# Substitutions in a nanobody against a Priestia glutaredoxin family protein

Our target is a glutaredoxin family protein from Priestia: MQEIIVYSSEHCVHCRNLKKWLLESKIDFKEKDVSIEKNKTEFLTYNETGIPLTIIKDKNKEKRILGFSLKEIRKTLVEETDISTKGNL

The starting nanobody, numbered sequentially like the target, is: QVQLVESGGGLVQAGGSLRLSCAASGSISSSYVMGWYRQAPGKQRELVAAINSAGSTFYADSVKGRFTLSRDNAKNTVYLQMNSLKPEDTAVYYCNVAIRREYWGQGTQVTVSS

Folding the sequences together gives this model.
């Protein structure tokens, strides 16, 4: 379905809060810790000013959400799936 | 239809250790989130530790460095190793797994005496 990537750091409070929310919401994602050089290099190619940076990919579309912006993440996920059924993906 | 059975709870002295197990009746290899929640009397259920399909982990600040989440996909089992237990860790601990839908275990009591 969608691929969700989060660039983050262990010492980033907003990153920890976003990760907690994603896990509690049962939204799968790939975390890329920017303390790891490969991930830092990838992160820098986006030329964004900070973390967390959430990348939501769906087919040919990519959305970039900077910061702990749960409203924007929810909006993006709902628009792509349009599913509000409990207990299903 | 996945059933989760928690085990390993009990009474332990402060500073002690317990290992919680959560055995699933079906395959958890397609699970995209697994973890443990706890609920102490008069408090809301809180996330203790979780891991997703990509291996990203979360630990509550109150347990970081003392608790370790692990999984064995071959045995369809999720573990929580709890070291350096404190009385404030006293709670019912619930295993939680998301595959196509969310599944919960019945809970296992952990009591830490001072």
């Amino acid at each position: 379905m969608q691929e969700i990537i989060v660039y983050s750091s262990e010492h980033c409070v907003h990153c920890r809060n976003l990760k907690k929310w994603l896990l509690e919401s049962k939204i799968d994602f790939k975390e890329k810790d920017v303390s790891i050089e490969k991930n830092k290099t990838e992160f820098l190619t986006y030329n964004e000013t900070g973390i967390p940076l959430t990348i939501i990919k769906d087919k040919n579309k990519e959305k970039r959400i900077l910061g702990f912006s749960l409203k924007e993440i929810r909006k993006t996920l709902v628009e792509e799936t349009d599913i509000s059924t409990k207990g299903n993906l | 239809q996945v059933q989760l059975v928690e085990s390993g709870g009990g009474l332990v002295q402060a500073g002690g250790s317990l290992r919680l197990s959560c055995a699933a009746s079906g395959s958890i290899s397609s699970s995209y989130v697994m973890g443990w929640y706890r609920q102490a009397p008069g408090k809301q259920r809180e996330l203790v530790a979780a891991i997703n399909s990509a291996g990203s982990t979360f630990y509550a600040d109150s347990v970081k460095g003392r608790f370790t989440l692990s999984r064995d996909n071959a045995k369809n089992t999720v573990y929580l190793q709890m070291n350096s237990l404190k009385p404030e860790d006293t709670a019912v601990y619930y295993c939680n797994v998301a595959i196509r839908r969310e599944y919960w275990g019945q809970g296992t009591q952990v009591t830490v005496s001072s």

Nobody has measured binding here, so every structure and effect we discuss is a computed prediction.

1. We begin with A50T and S56N, which together are predicted to weaken binding sharply. In the starting nanobody, our first parent, A50 rests against target L23, while S56 touches target F29 and hydrogen bonds to target E31. The mutant cannot be placed reliably on the target, so we cannot see which substitution does the harm. We keep the parent.

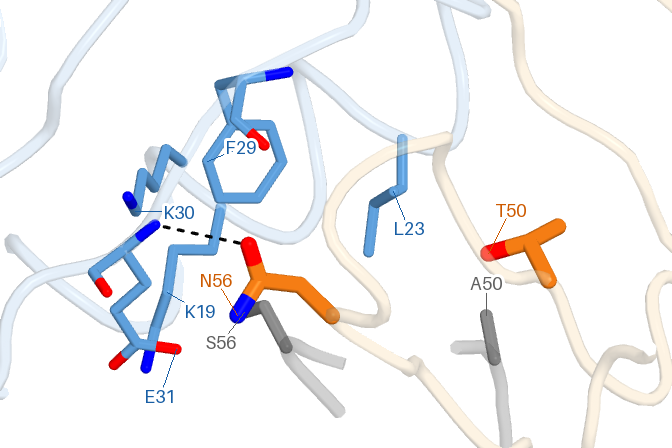
Binder substitutions A50T and S56N, with old side chains in gray, new ones in orange, and target K19, L23, F29, K30 and E31 in blue. In every panel, a dashed line is a polar contact in that particular model; a bond that most other predictions lack is treated as absent in the text.

2. Next come V33Q and S56Y, and this pair is predicted to boost binding. Binder V33 touches target L23 and K26, whereas glutamine stays against L23 and hydrogen bonds to its backbone. The tyrosine gives up serine's hydrogen bond but spreads across target K19, L23, F29 and E31, while binder T57 loses a backbone bond to target K19. Either the added bond or the broader packing could explain the gain. This mutant becomes the parent.

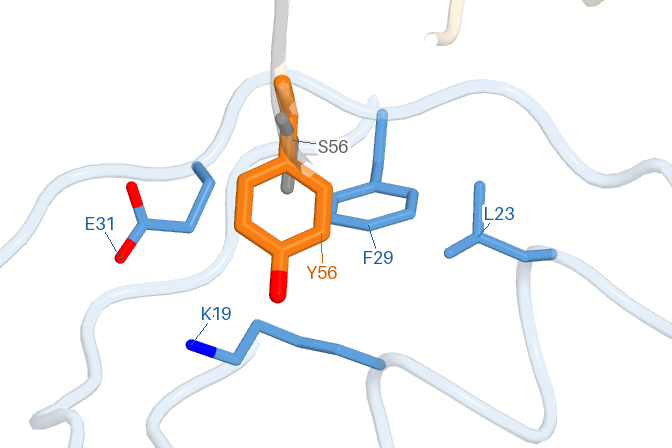
Binder substitution S56Y beside target K19, L23, F29 and E31.

3. Combining N52T with F58L is predicted to diminish binding greatly. Binder N52 hydrogen bonds to both target D28 and the backbone of target F29, and threonine keeps only the second bond. Leucine retains phenylalanine's contacts with target K20 and L23, but not R16. Binder Y59 and D61 also lose their links to target R16, and binder Q33 loses its hydrogen bond. New bonds from binder S31 and Y32 to target D28 apparently cannot compensate, and the parent stays.

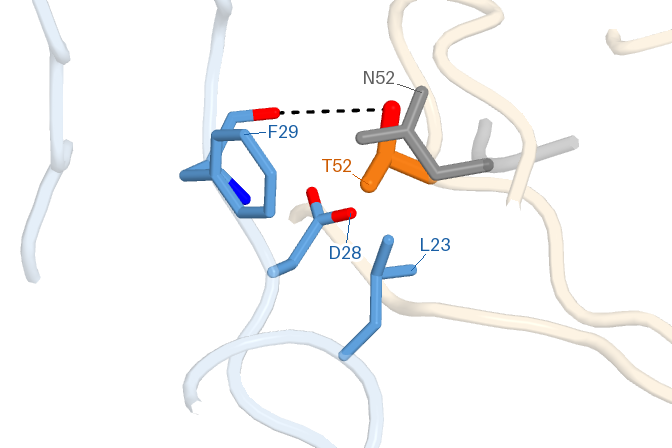
Binder substitution N52T with target L23, D28 and F29.

4. Y59Q alone leaves predicted binding about the same. Both residues hydrogen bond to target R16 through their own backbone, which probably explains why the side chain can change. We do not carry the substitution forward.

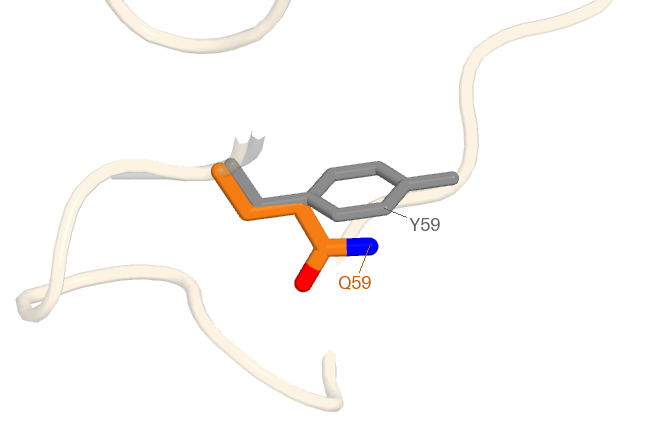
Binder substitution Y59Q, with no target residue near enough to draw.

5. The mutant carrying S53A and F58L is predicted to weaken binding. Alanine lacks the hydroxyl that binder S53 offers target D28, although the backbone at binder positions 53 and 54 now bonds to that aspartate. Leucine touches target K19, K20 and L23, again missing R16. The cost could lie in the lost hydroxyl, the lost aromatic ring or both, and we keep neither substitution.

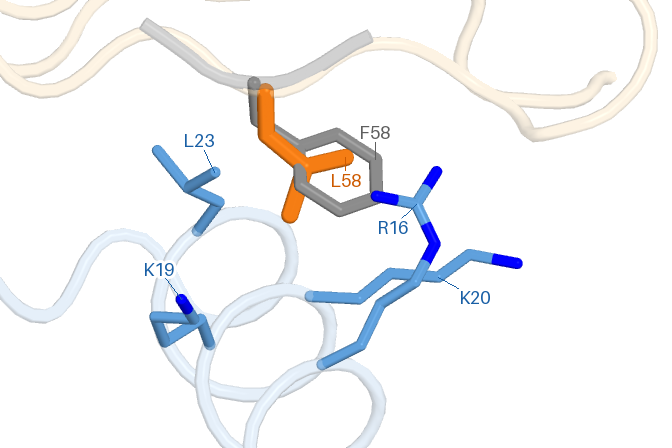
Binder substitution F58L among target R16, K19, K20 and L23.

6. Now take Y56G with A98I, which is predicted to diminish binding severely. Glycine removes the ring that covers target K19, L23, F29 and E31, and isoleucine adds bulk where binder A98 meets target K26. Lost packing and crowding are both plausible, but we have no dependable model of this complex to check. The parent stands.

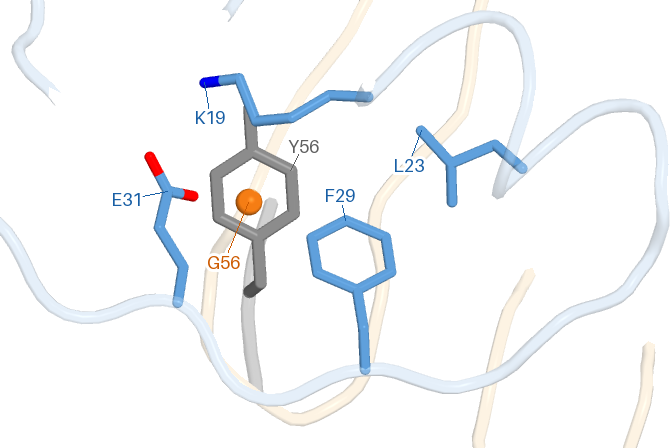
Binder substitution Y56G facing target K19, L23, F29 and E31.

7. F58T and E102Y together are predicted to weaken binding markedly. In the parent, F58 lies along the target helix at R16, K20 and L23, and binder E102 forms a salt bridge with target K26. The mutant gives up both that ring and that charge, which may be why its position on the target is uncertain. We set it aside.

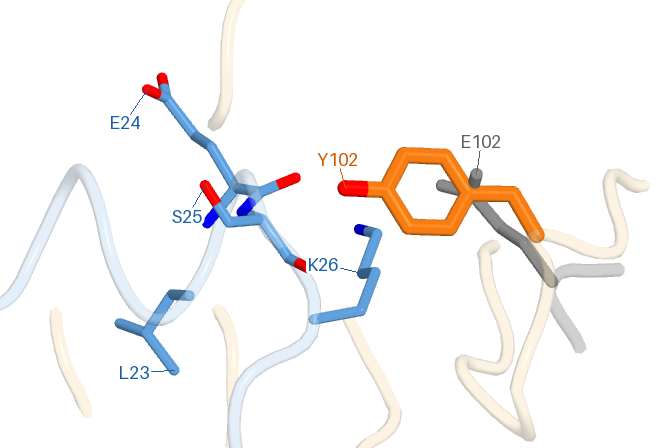
Binder substitution E102Y, laid onto the parent's pose, with target L23, E24, S25 and K26.

8. Pairing Y59N with E102L is predicted to diminish binding. Leucine still touches target K26 but cannot pair with its charge, and binder N96 loses its hydrogen bond to the same lysine. Binder position 59 no longer bonds to target R16, and binder A54 loses contact with target K30. Poorer polar pairing is a likely cause, though we cannot divide the blame. Neither substitution is kept.

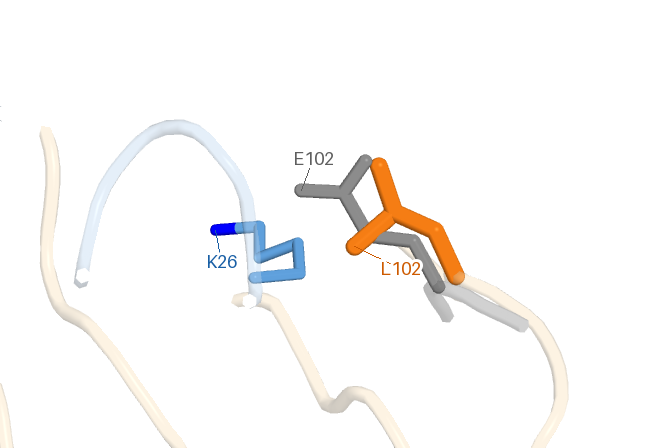
Binder substitution E102L next to target K26.

9. F58T returns with E102S, and the combination is predicted to weaken binding sharply. No trustworthy arrangement of the complex emerges. As in mutant 7, the ring on the target helix and the charge facing target K26 are both gone, and serine rescues matters no better than tyrosine. We stay with the parent.

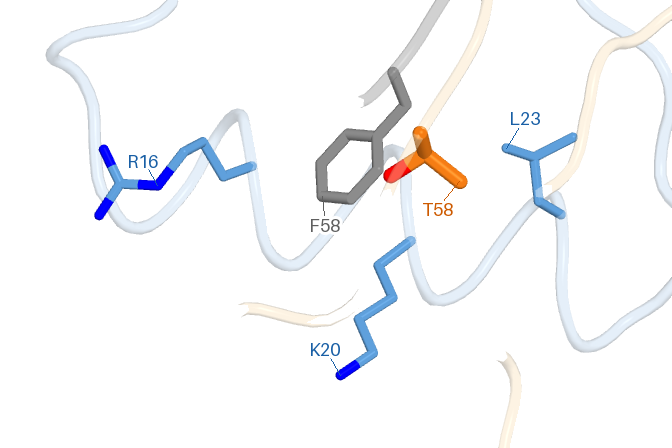
Binder substitution F58T alongside target R16, K20 and L23.

10. The single substitution Y32R is predicted to strengthen binding. In the current parent, Y32 makes no consistent contact with the target, whereas arginine hydrogen bonds to the backbone of target K26. Its long, flexible side chain is a good donor for a backbone carbonyl, so the gain plausibly comes from putting an idle position to work. This is our new parent.

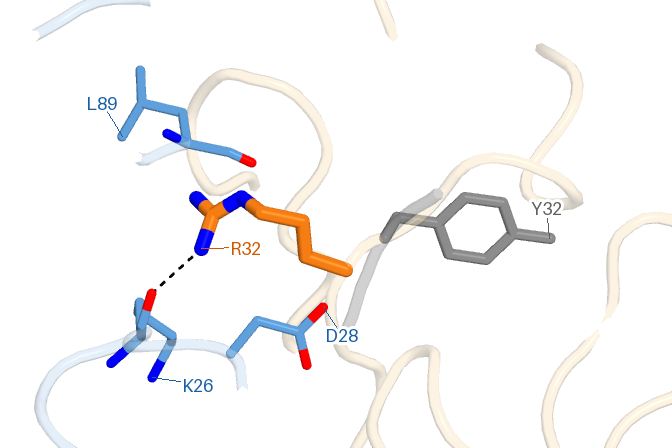
Binder substitution Y32R with target K26, D28 and L89.

11. With F58Y and Y59H, predicted binding is essentially unchanged. Tyrosine covers target K20 and L23 but not R16, histidine preserves the backbone bond to target R16, and binder Q33 gains a hydrogen bond to target K26. Set beside the leucine and threonine mutants, this suggests that an aromatic ring at binder position 58 matters more than its contact with the arginine. We retain the parent.

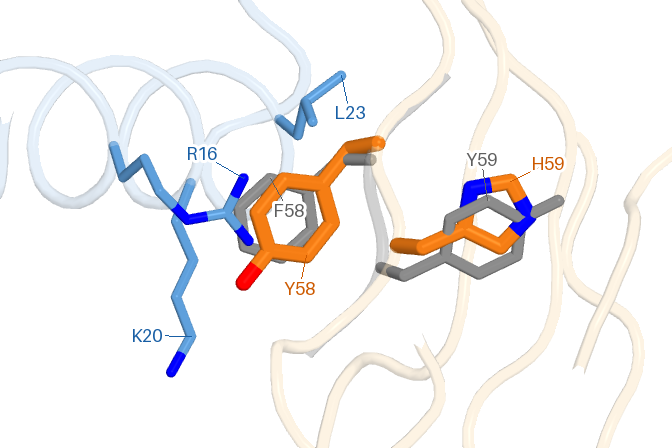
Binder substitutions F58Y and Y59H near target R16, K20 and L23.

12. Y56F, which removes one hydroxyl, is predicted to diminish binding. The ring still lies against target K19, L23, F29 and E31, but binder K64 loses a salt bridge to target E10. The hydroxyl may help organize this charged neighborhood, although the ring's own contacts do not explain the result. Tyrosine stays.

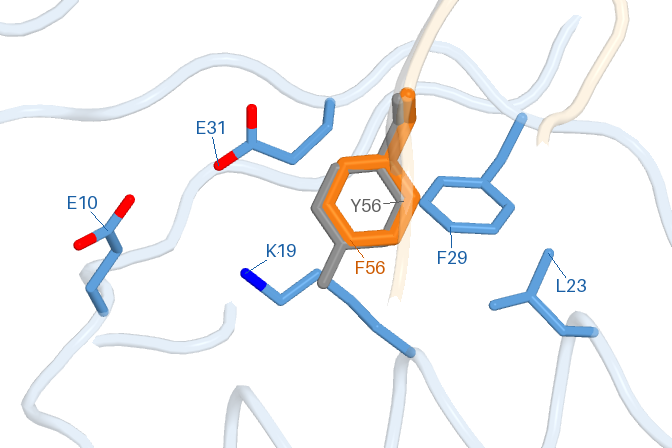
Binder substitution Y56F with target E10, K19, L23, F29 and E31.

13. Introducing A54W along with Y59H is predicted to boost binding. Alanine touches only target K30, while tryptophan covers target F29 as well. Histidine keeps the backbone bond to target R16, and binder Y56 gains a hydrogen bond to target K19. The larger packing surface is a tempting explanation, but neither substitution is tested alone. Both pass into the new parent.

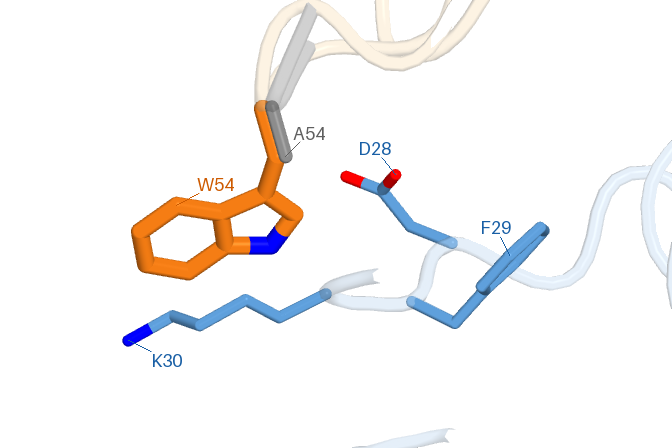
Binder substitution A54W beside target D28, F29 and K30.

14. N52W is predicted to weaken binding drastically. The parent's compact asparagine bonds to target D28 and the backbone of target F29. Tryptophan probably can neither fit that space nor reproduce both bonds, although the mutant's placement is too uncertain to show this. We keep asparagine.

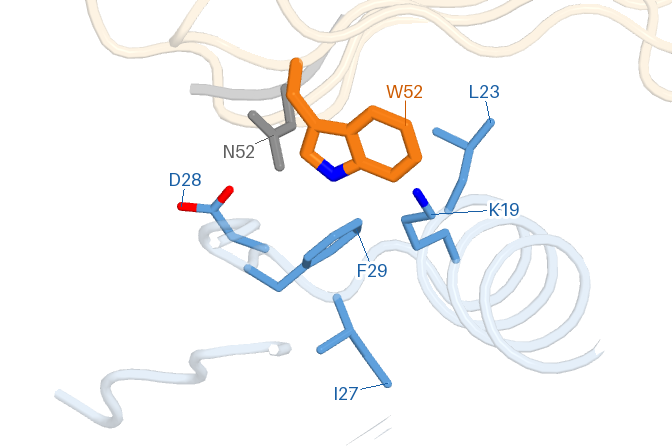
Binder substitution N52W among target K19, L23, I27, D28 and F29.

15. Turning to A50E, we have a substitution predicted to diminish binding greatly. Binder A50 sits against the hydrophobic target L23. The mutant docks differently, with its glutamate forming a salt bridge to target K30. A larger, charged group is presumably unwelcome beside the leucine, so a new salt bridge need not mean a better interface. The parent is retained.

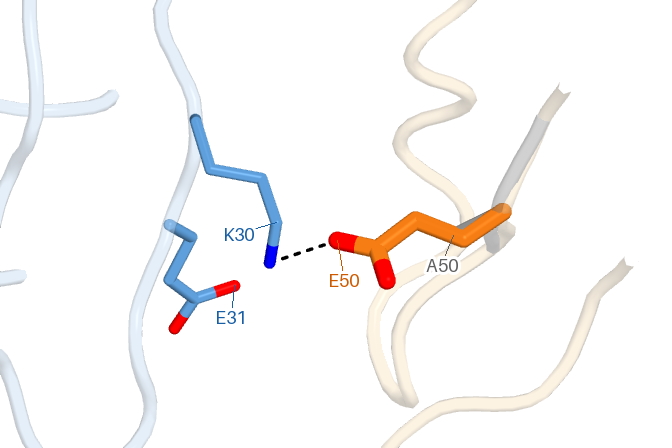
Binder substitution A50E, with the parent laid onto the mutant's pose, near target K30 and E31.

16. R100N makes no appreciable difference to predicted binding. Neither arginine nor asparagine holds a lasting contact with the target, which fits a position outside the interface. We leave the parent as it is.

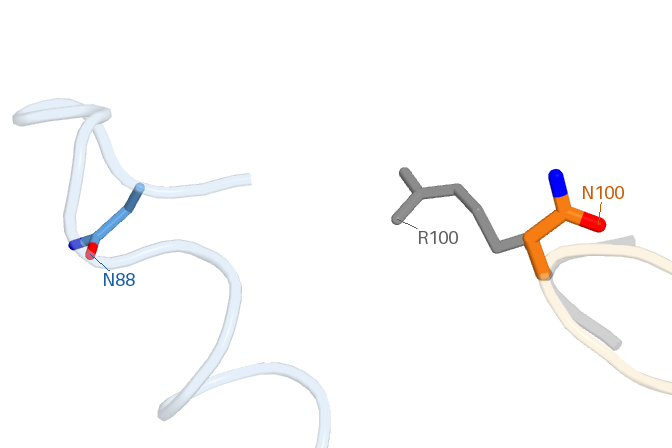
Binder substitution R100N with target N88.

The best design overall is mutant 13, which carries Y32R, V33Q, A54W, S56Y and Y59H. Together they are predicted to strengthen binding greatly over the starting nanobody, and the interface is modelled with confidence.

Its sequence is: QVQLVESGGGLVQAGGSLRLSCAASGSISSSRQMGWYRQAPGKQRELVAAINSWGYTFHADSVKGRFTLSRDNAKNTVYLQMNSLKPEDTAVYYCNVAIRREYWGQGTQVTVSS

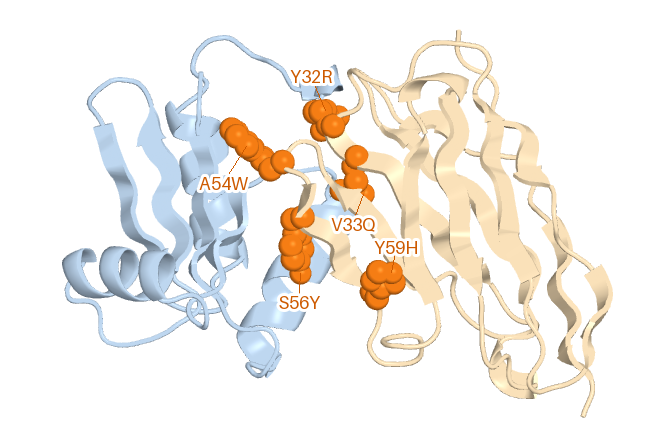
The final complex, with the target in pale blue, the binder in pale orange and side chains that differ from the start as orange spheres.

So what does this target want from a binder? The predictions favor aromatic side chains over target L23, F29 and the long stems of nearby lysines. Binder W54 covers target F29 and K30, and binder F58 lies along the helix, where tyrosine also seems acceptable. At binder position 56 they prefer tyrosine to phenylalanine, and in the final model it both packs and hydrogen bonds, with target E10 and K19 as its polar partners.

Around those rings, they favor well-matched polar groups. Binder N52 and S53 hold target D28, while binder R32 and Q33 reach the target backbone. Target K26 receives hydrogen bonds from binder Y37 and N96 and a salt bridge from binder E102, and binder D61 and K64 pair with target R16 and E10, respectively. There is some freedom at binder position 100, and at 59 provided its backbone bond survives.

The predictions argue against bulk at binder position 52 and glutamate in place of the small A50. They also disfavor removing the ring at 56 or 58 or the negative charge at 102, though that evidence comes from paired substitutions.